Designing a minibinder against RimM

How does a small helical protein grip a patch of greasy side chains ringed by carboxylates, lysines and exposed backbone? It has to cover the hydrophobic surface without stranding polar groups away from water. This site poses that problem on ribosome maturation factor RimM from a Bacteroidota bacterium.

Target sequence: MDPLYENFITVGKIGKPFGVKGYFNVIPYTDFPERFLNVKSLYLYNENKKIFIKNKDFFIYNIEDVIVNSEKIRMKFSDYNSIDEIKNLINLYLLIEEKNKHIPESGKPYYYELIDLKAFNGEDYLGHITGIENYGSDDLLKIQLTSGKEILIPYINEFIKEINLKNKTIRLNLIEGFLNN

Starting binder: SKKETVKITIKVIKKFLPFFSESASSKIKEIIKKGELSEKDIDKLMEIIENGKKGESEEVNNAKDTLLNLLKNLQ

Co-folded model of the target and the binder:
């Protein structure tokens, strides 16, 4: 067994491939599945053999993209661009270093609680949140408009008027220019 | 107020910086660092953003179009 294993936590398991470009579903093994939105790299572990799996000359797998849609988590590693490239990763466990665990700030909803909220700009119904995108360290709300078009809205306090988890609504206060006709 | 809208627009531009090349990001950061946008600053930003739309995904280009519209509304 690798002596560093005790410093890691299991956050999920790689499930079935999604699409043909190297995305895969993630089975979450954590009480805080939203942590995947802020994880930039992680390790893969074979539980049966009790070993970490190498990514060429290293053990770190860099996360290129994470997509959260309702209860589902989908992930893509950098440089893994096809089903053939990820097929041997299926069923491996996703581990992060214990120092990198994520808990949302007090008073903020978990990211999974934001999915499917009905979005309004003032009193105008826009559509619903379909996902959270993270490019770098910043979160963007992905909203599917009633037109079917998807837009990205920065998740910043200036834009958030109210989040009501009981009623499943989010009320925004956007500056002019966000909503192209 | 226009001053407040400019401050928020700058904050939004900062959130979308990862969608730009290192060269374009550096130019944008230089223009916005003083926390204000003159008419010339807005014109320069719009030119940089428009030039950066080539070869990008539809999602990235939609974000850049949002930035262009925000900047147009300041003029």
């Amino acid at each position: 067994m690798d002596p560093l294993y005790e410093n890691f936590i299991t956050v999920g398991k790689i499930g079935k491939p999604f699409g043909v470009k190297g995305y895969f579903n993630v089975i979450p093994y954590t009480d805080f599945p939203e942590r995947f939105l802020n994880v930039k790299s992680l390790y893969l572990y074979n539980e049966n053999k009790k070993i970490f799996i190498k990514n060429k000359d290293f053990f770190i797998y860099n996360i290129e993209d994470v997509i959260v849609n309702s209860e589902k988590i989908r992930m893509k590693f950098s440089d893994y661009n096809s089903i053939d490239e990820i097929k041997n990763l299926i069923n491996l466990y996703l581990l992060i270093e214990e120092k990198n665990k994520h808990i949302p700030e007090s008073g903020k909803p978990y990211y999974y609680e934001l999915i499917d909220l009905k979005a309004f700009n003032g009193e105008d119904y826009l559509g619903h949140i379909t996902g959270i995108e993270n490019y770098g360290s910043d979160d963007l709300l992905k909203i599917q408009l009633t037109s079917g078009k998807e837009i990205l809205i920065p998740y910043i306090n200036e834009f958030i008027k109210e989040i009501n988890l009981k009623n499943k609504t989010i009320r925004l206060n956007l500056i002019e220019g966000f909503l192209n006709n | 107020s226009k001053k407040e809208t400019v401050k928020i627009t700058i904050k939004v531009i900062k959130k979308f910086l990862p969608f730009f090349s290192e060269s374009a990001s550096s130019k944008i950061k230089e223009i916005i660092k003083k926390g204000e946008l003159s008419e010339k600053d807005i014109d320069k930003l719009m030119e940089i953003i428009e030039n950066g739309k080539k070869g990008e995904s539809e999602e990235v280009n939609n974000a850049k179009d949002t930035l262009l519209n925000l900047l147009k509304n300041l003029q």

All structures and binding effects here come from computation rather than measurement. Each candidate mutates the current lead, initially the starting binder, which meets RimM through helices 1 and 4. Positions cited up to 75 belong to the binder, and higher ones to the target.

Problem 1. What do K11H and V12L, neighbours on helix 1, do together?

Solution. Predicted binding is greatly reduced. In the lead, K11 packs against target I156 and forms a salt bridge with E158, while V12 nestles among P154, F159 and F178. Histidine probably forfeits the charge pair, and leucine may crowd the hydrophobic patch, but the candidate has no reliable modelled placement to check.

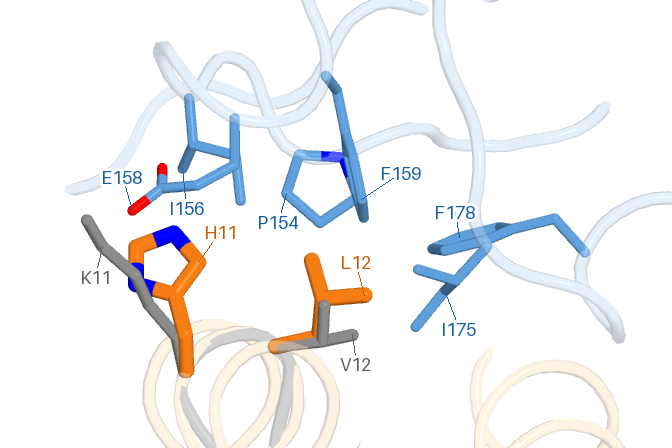
K11H and V12L are overlaid on the earlier pose near target P154, E158 and F159, with old side chains gray, new ones orange and target residues blue. In every panel, a dashed line is a polar contact in that particular model; only those that persist from model to model count as bonds in the text.

Problem 2. How do F19Y on helix 1 and L70V on helix 4 fare?

Solution. They are predicted to be tolerated, and the lead stays. Tyrosine keeps target Y135 and L140 but loses L152. The shorter valine keeps G177 and F178 but no longer reaches I175. The remaining packing apparently suffices.

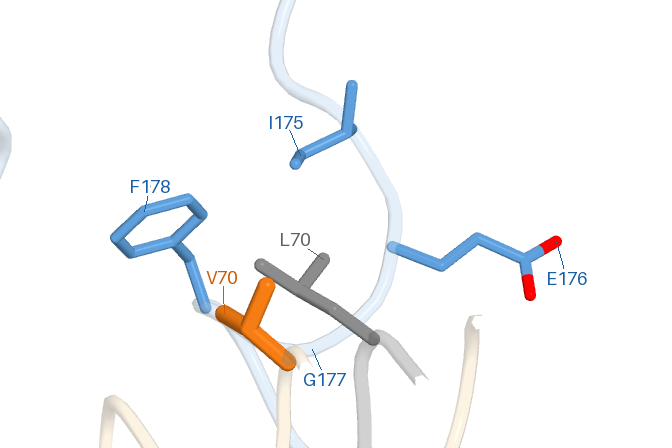
L70V is shown beside target I175, G177 and F178.

Problem 3. What follows from K11D and K15W on helix 1?

Solution. This candidate ranks far worse. The lead's K11 and K15 pair with target E158 and D138, respectively. Both positive charges disappear, and aspartate would put a like charge near E158. Electrostatics is a plausible cause, although no dependable complex emerges.

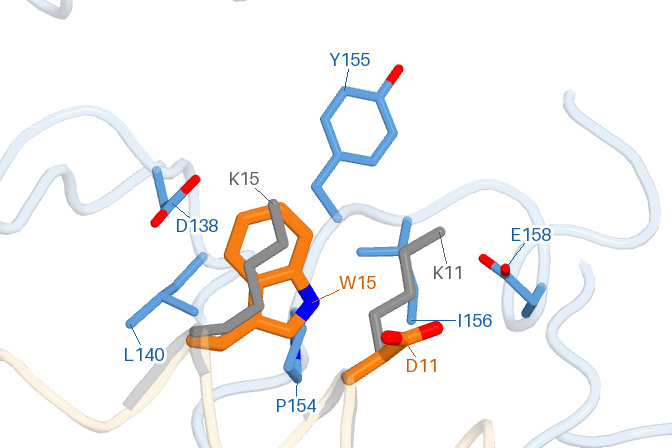
K11D and K15W are overlaid on the earlier pose near target D138, I156 and E158.

Problem 4. What about K11Y with N69V on helix 4?

Solution. The pair is predicted to be severely damaging, leaving the binder's position uncertain. Tyrosine cannot reproduce the salt bridge to target E158, and valine, a poor helix former, replaces an asparagine resting on G177. Losing K11 is a recurring suspect, but it never changes alone.

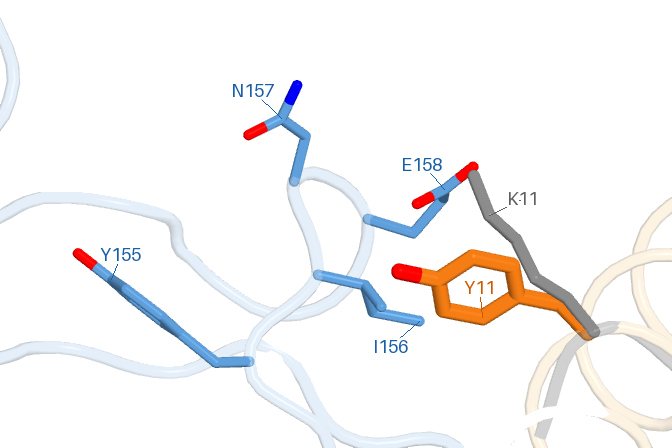
K11Y is overlaid on the earlier pose near target I156 and E158.

Problem 5. How does helix 4 respond to E59M and L70I?

Solution. Predicted binding is improved, and both mutations enter the lead. E59 pairs with target K142 but also lies near the negative E133. Methionine gives up both attraction and repulsion, packing against K142 and L152. Isoleucine retains leucine's partners, I175, G177 and F178, perhaps with a better fit. Either mutation could be responsible.

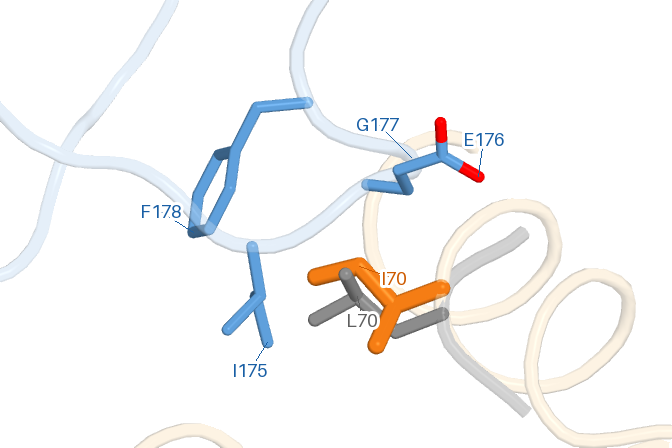
L70I is shown against target I175, G177 and F178.

Problem 6. What happens with F16Y and F19L on helix 1?

Solution. The candidate ranks worse. Both phenylalanines touch target L140 and L152. Y16 trades its L152 packing for a hydrogen bond to that residue's backbone, while L19 keeps only Y135. The new bond seemingly cannot repay the lost hydrophobic cover.

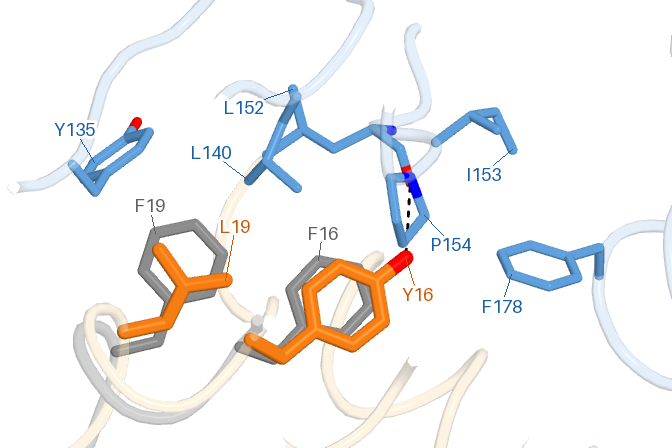
F16Y and F19L appear with target Y135, L140, L152 and P154.

Problem 7. What is the effect of M59F and I70Y on helix 4?

Solution. Predicted binding is sharply reduced, and no trustworthy arrangement is found. In the lead, M59 lies against target K142 and L152, and I70 against I175, G177 and F178. Rigid rings may be too bulky at one or both spots.

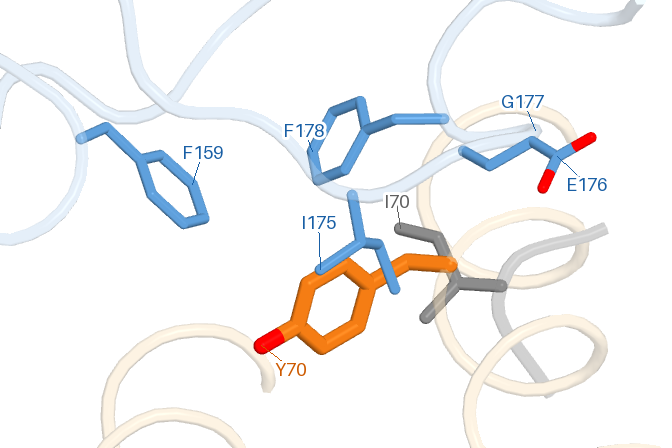
I70Y is shown near target F159, I175 and F178.

Problem 8. How do K15F and F19H on helix 1 compare with the lead?

Solution. They are predicted to be damaging. F15 gains packing with target L140 and I156 but loses the D138 salt bridge. The more polar H19 keeps Y135 while releasing L140 and L152, and binder F16 loses P154. These losses may outweigh the new packing.

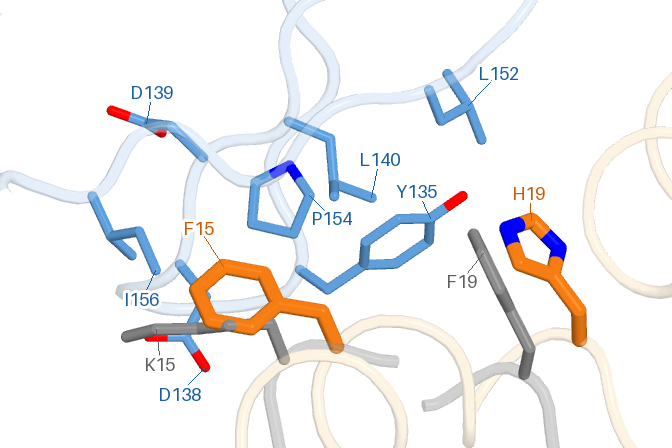
K15F and F19H appear with target Y135, D138, L140 and L152.

Problem 9. What do N62R and I70Y on helix 4 bring?

Solution. The result ranks far worse, with no credible docking geometry. N62 only grazes target K149, E150 and N181, whereas I70 sits against the I175 loop. Tyrosine at 70 again looks suspect, though the long arginine may contribute.

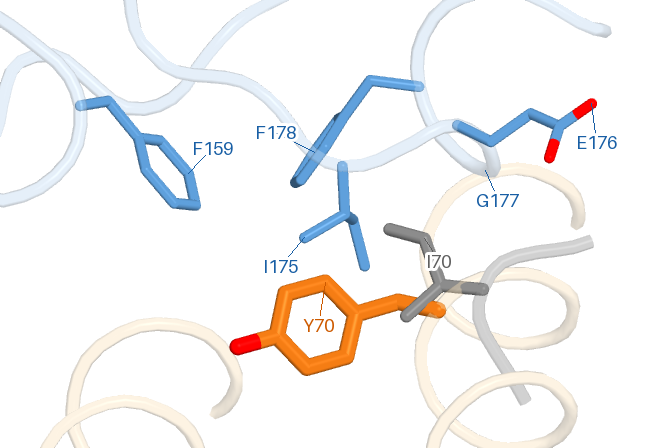
I70Y appears beside target I175, G177 and F178.

Problem 10. What about N69S and N73K, near the end of helix 4?

Solution. Predicted binding is essentially unchanged, so neither is kept. Serine loses contact with target N181 but hydrogen-bonds to N180 and the G177 backbone. Lysine leans on E176 as asparagine does. Such hydrogen bonds may merely replace bonds to water.

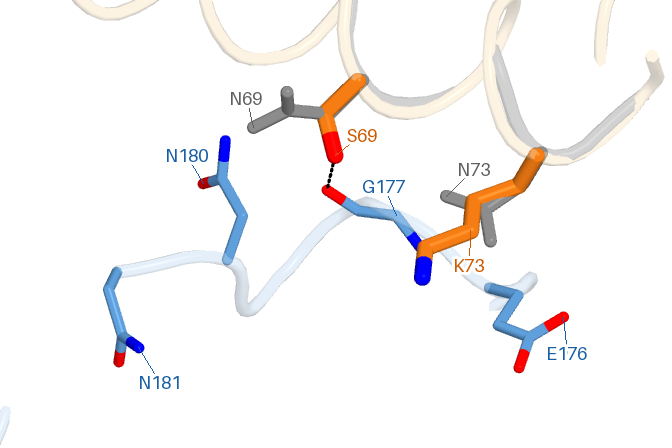
N69S and N73K are shown with target E176, G177 and N180.

Problem 11. What happens when S23E on helix 2 accompanies the reversal M59E?

Solution. The candidate ranks about level with the lead, which keeps S23 and M59. Position 23 has no lasting target contact either way, while E59 regains the K142 salt bridge and its proximity to E133. This hints that L70I matters in the earlier gain, though S23E clouds the comparison.

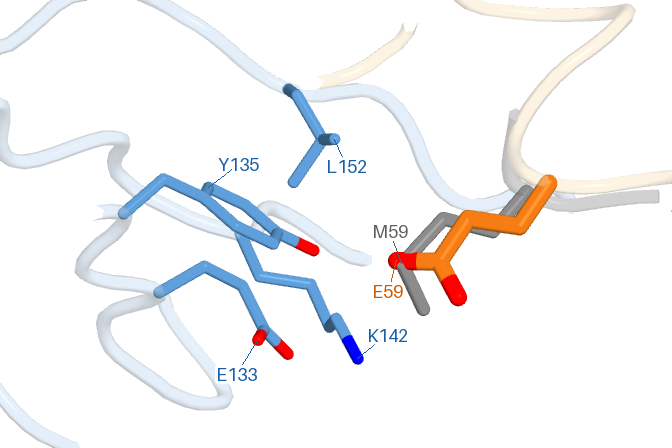
M59E is shown among target E133, K142 and L152.

Problem 12. How does helix 1 respond to T9L and K11R?

Solution. Predicted binding is reduced. Position 9 only brushes target I175, before and after. Arginine preserves the E158 salt bridge but loses lysine's packing against I156 and E158, and binder I8 also slips off E158. Charge alone may therefore be insufficient at position 11.

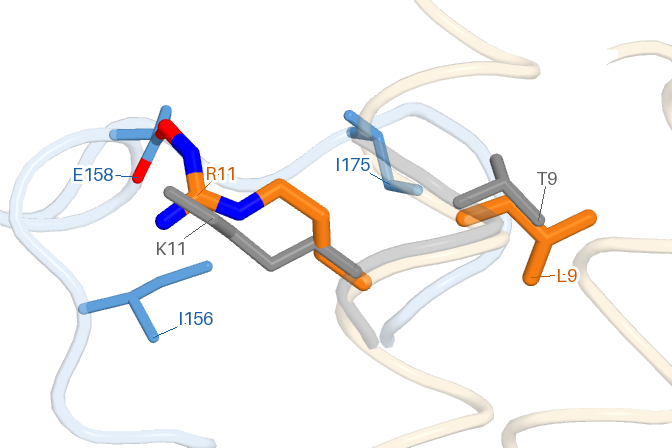
T9L and K11R appear with target I156, E158 and I175.

Problem 13. What follows from F16M on helix 1 and T66K on helix 4?

Solution. They are predicted to be highly damaging. In the lead, F16 covers target L140, L152 and P154, while T66 touches F178 and hydrogen-bonds to N181. Removing the ring or forcing a long, charged chain against F178 could each hurt, but the modelled complex is too uncertain to tell.

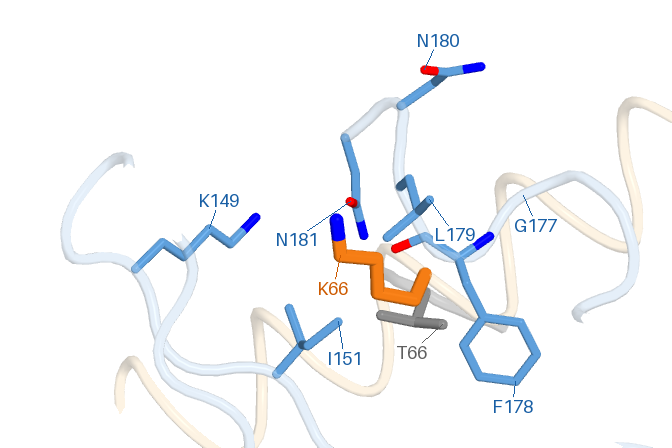
T66K is overlaid on the earlier pose near target K149, F178 and N181.

Problem 14. How do F19W on helix 1 and D65L on helix 4 fare?

Solution. This pair ranks worse. Tryptophan retains target Y135, L140 and L152, leucine loses only a glancing touch on N181, and binder K11 loses its I156 packing. These small changes do not clearly explain the result.

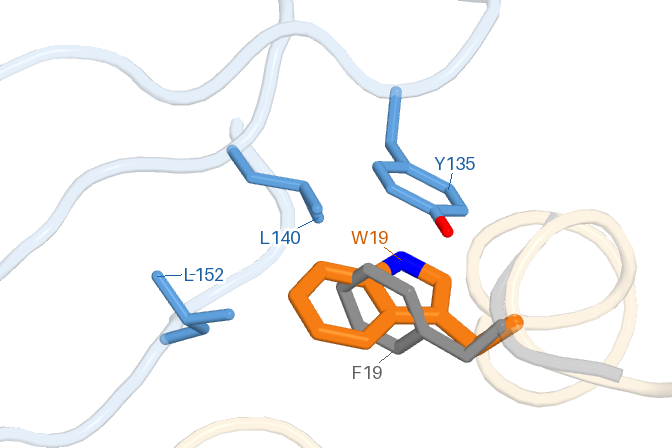
F19W is shown against target Y135, L140 and L152.

Problem 15. What is the effect of K7R and K15Y on helix 1?

Solution. The combination is predicted to be advantageous and becomes the current lead. K7 has no stable partner, but R7 reaches target E158 and forms a salt bridge. Y15 gives up the charge pair with D138, yet spreads across D138, D139, L140, P154 and I156, and makes a backbone hydrogen bond to S137. Binder P18 also gains contact with G136 and S137. The new bridge, the broader packing or both may account for the gain.

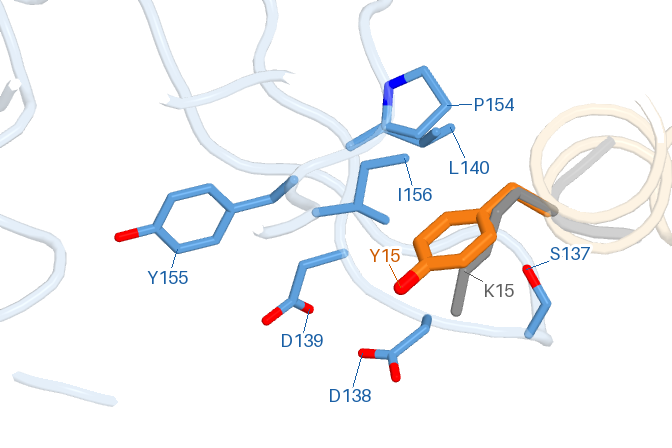
K15Y is shown near target S137, D138, L140 and I156, with the old binder overlaid on the new pose.

Problem 16. What do M59L and T66S on helix 4 do together?

Solution. The candidate ranks better, and both mutations are carried forward. M59 touches only target Y135 in the current lead, whereas leucine settles against K142, E150, I151 and L152. Serine keeps threonine's contact with F178 and adds a hydrogen bond to its backbone. Binder N62 also bonds to the E150 backbone, suggesting that helix 4 sits more snugly.

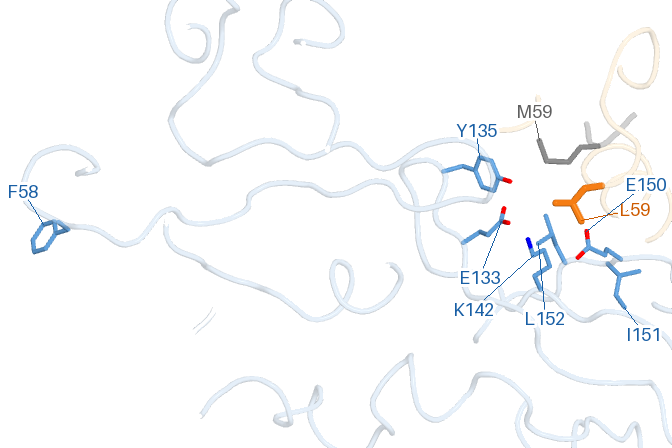
M59L appears with target Y135, K142, E150, I151 and L152.

Problem 17. What happens with I8H and P18I on helix 1?

Solution. Predicted binding is reduced, and the lead stands. Histidine keeps target E158 and I175 but loses F159, and binder R7 loses its salt bridge. I18 touches Y135 just as proline does. The contacts point toward position 8, without isolating it.

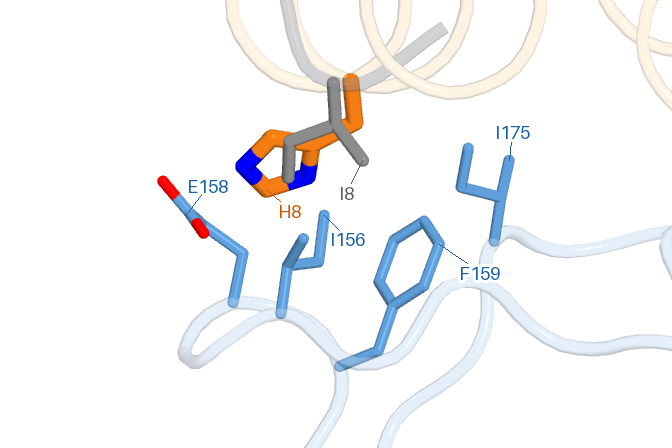
I8H is shown beside target E158, F159 and I175.

The best design overall is candidate 16. It carries K7R, K15Y, E59L, T66S and L70I, ranks far better than the start, and has a confidently predicted interface.

Final binder: SKKETVRITIKVIKYFLPFFSESASSKIKEIIKKGELSEKDIDKLMEIIENGKKGESELVNNAKDSLLNILKNLQ

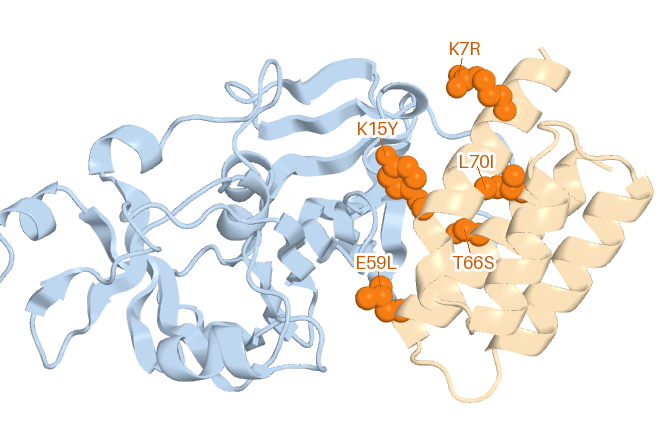
The final complex shows the target in pale blue and the binder in pale orange, with side chains that differ from the start as orange spheres.

On helix 1, the predictions favor aliphatic I8 and V12 against target F159, and phenylalanines at 16 and 19 over L140 and L152, with tyrosine tolerated at 19. Around this core, they favor Y15 spanning D138 and I156, and positive R7 and K11 facing E158. On helix 4, they favor leucine at 59 against the target strand, small polar N62 and S66 bonding to backbone, and isoleucine at 70 against I175 and F178.

Because the mutations come in pairs, the cautions are inferences. The predictions argue against replacing K11, thinning the hydrophobic cover at 8, 16 or 19, and placing lysine at 66 or tyrosine at 70.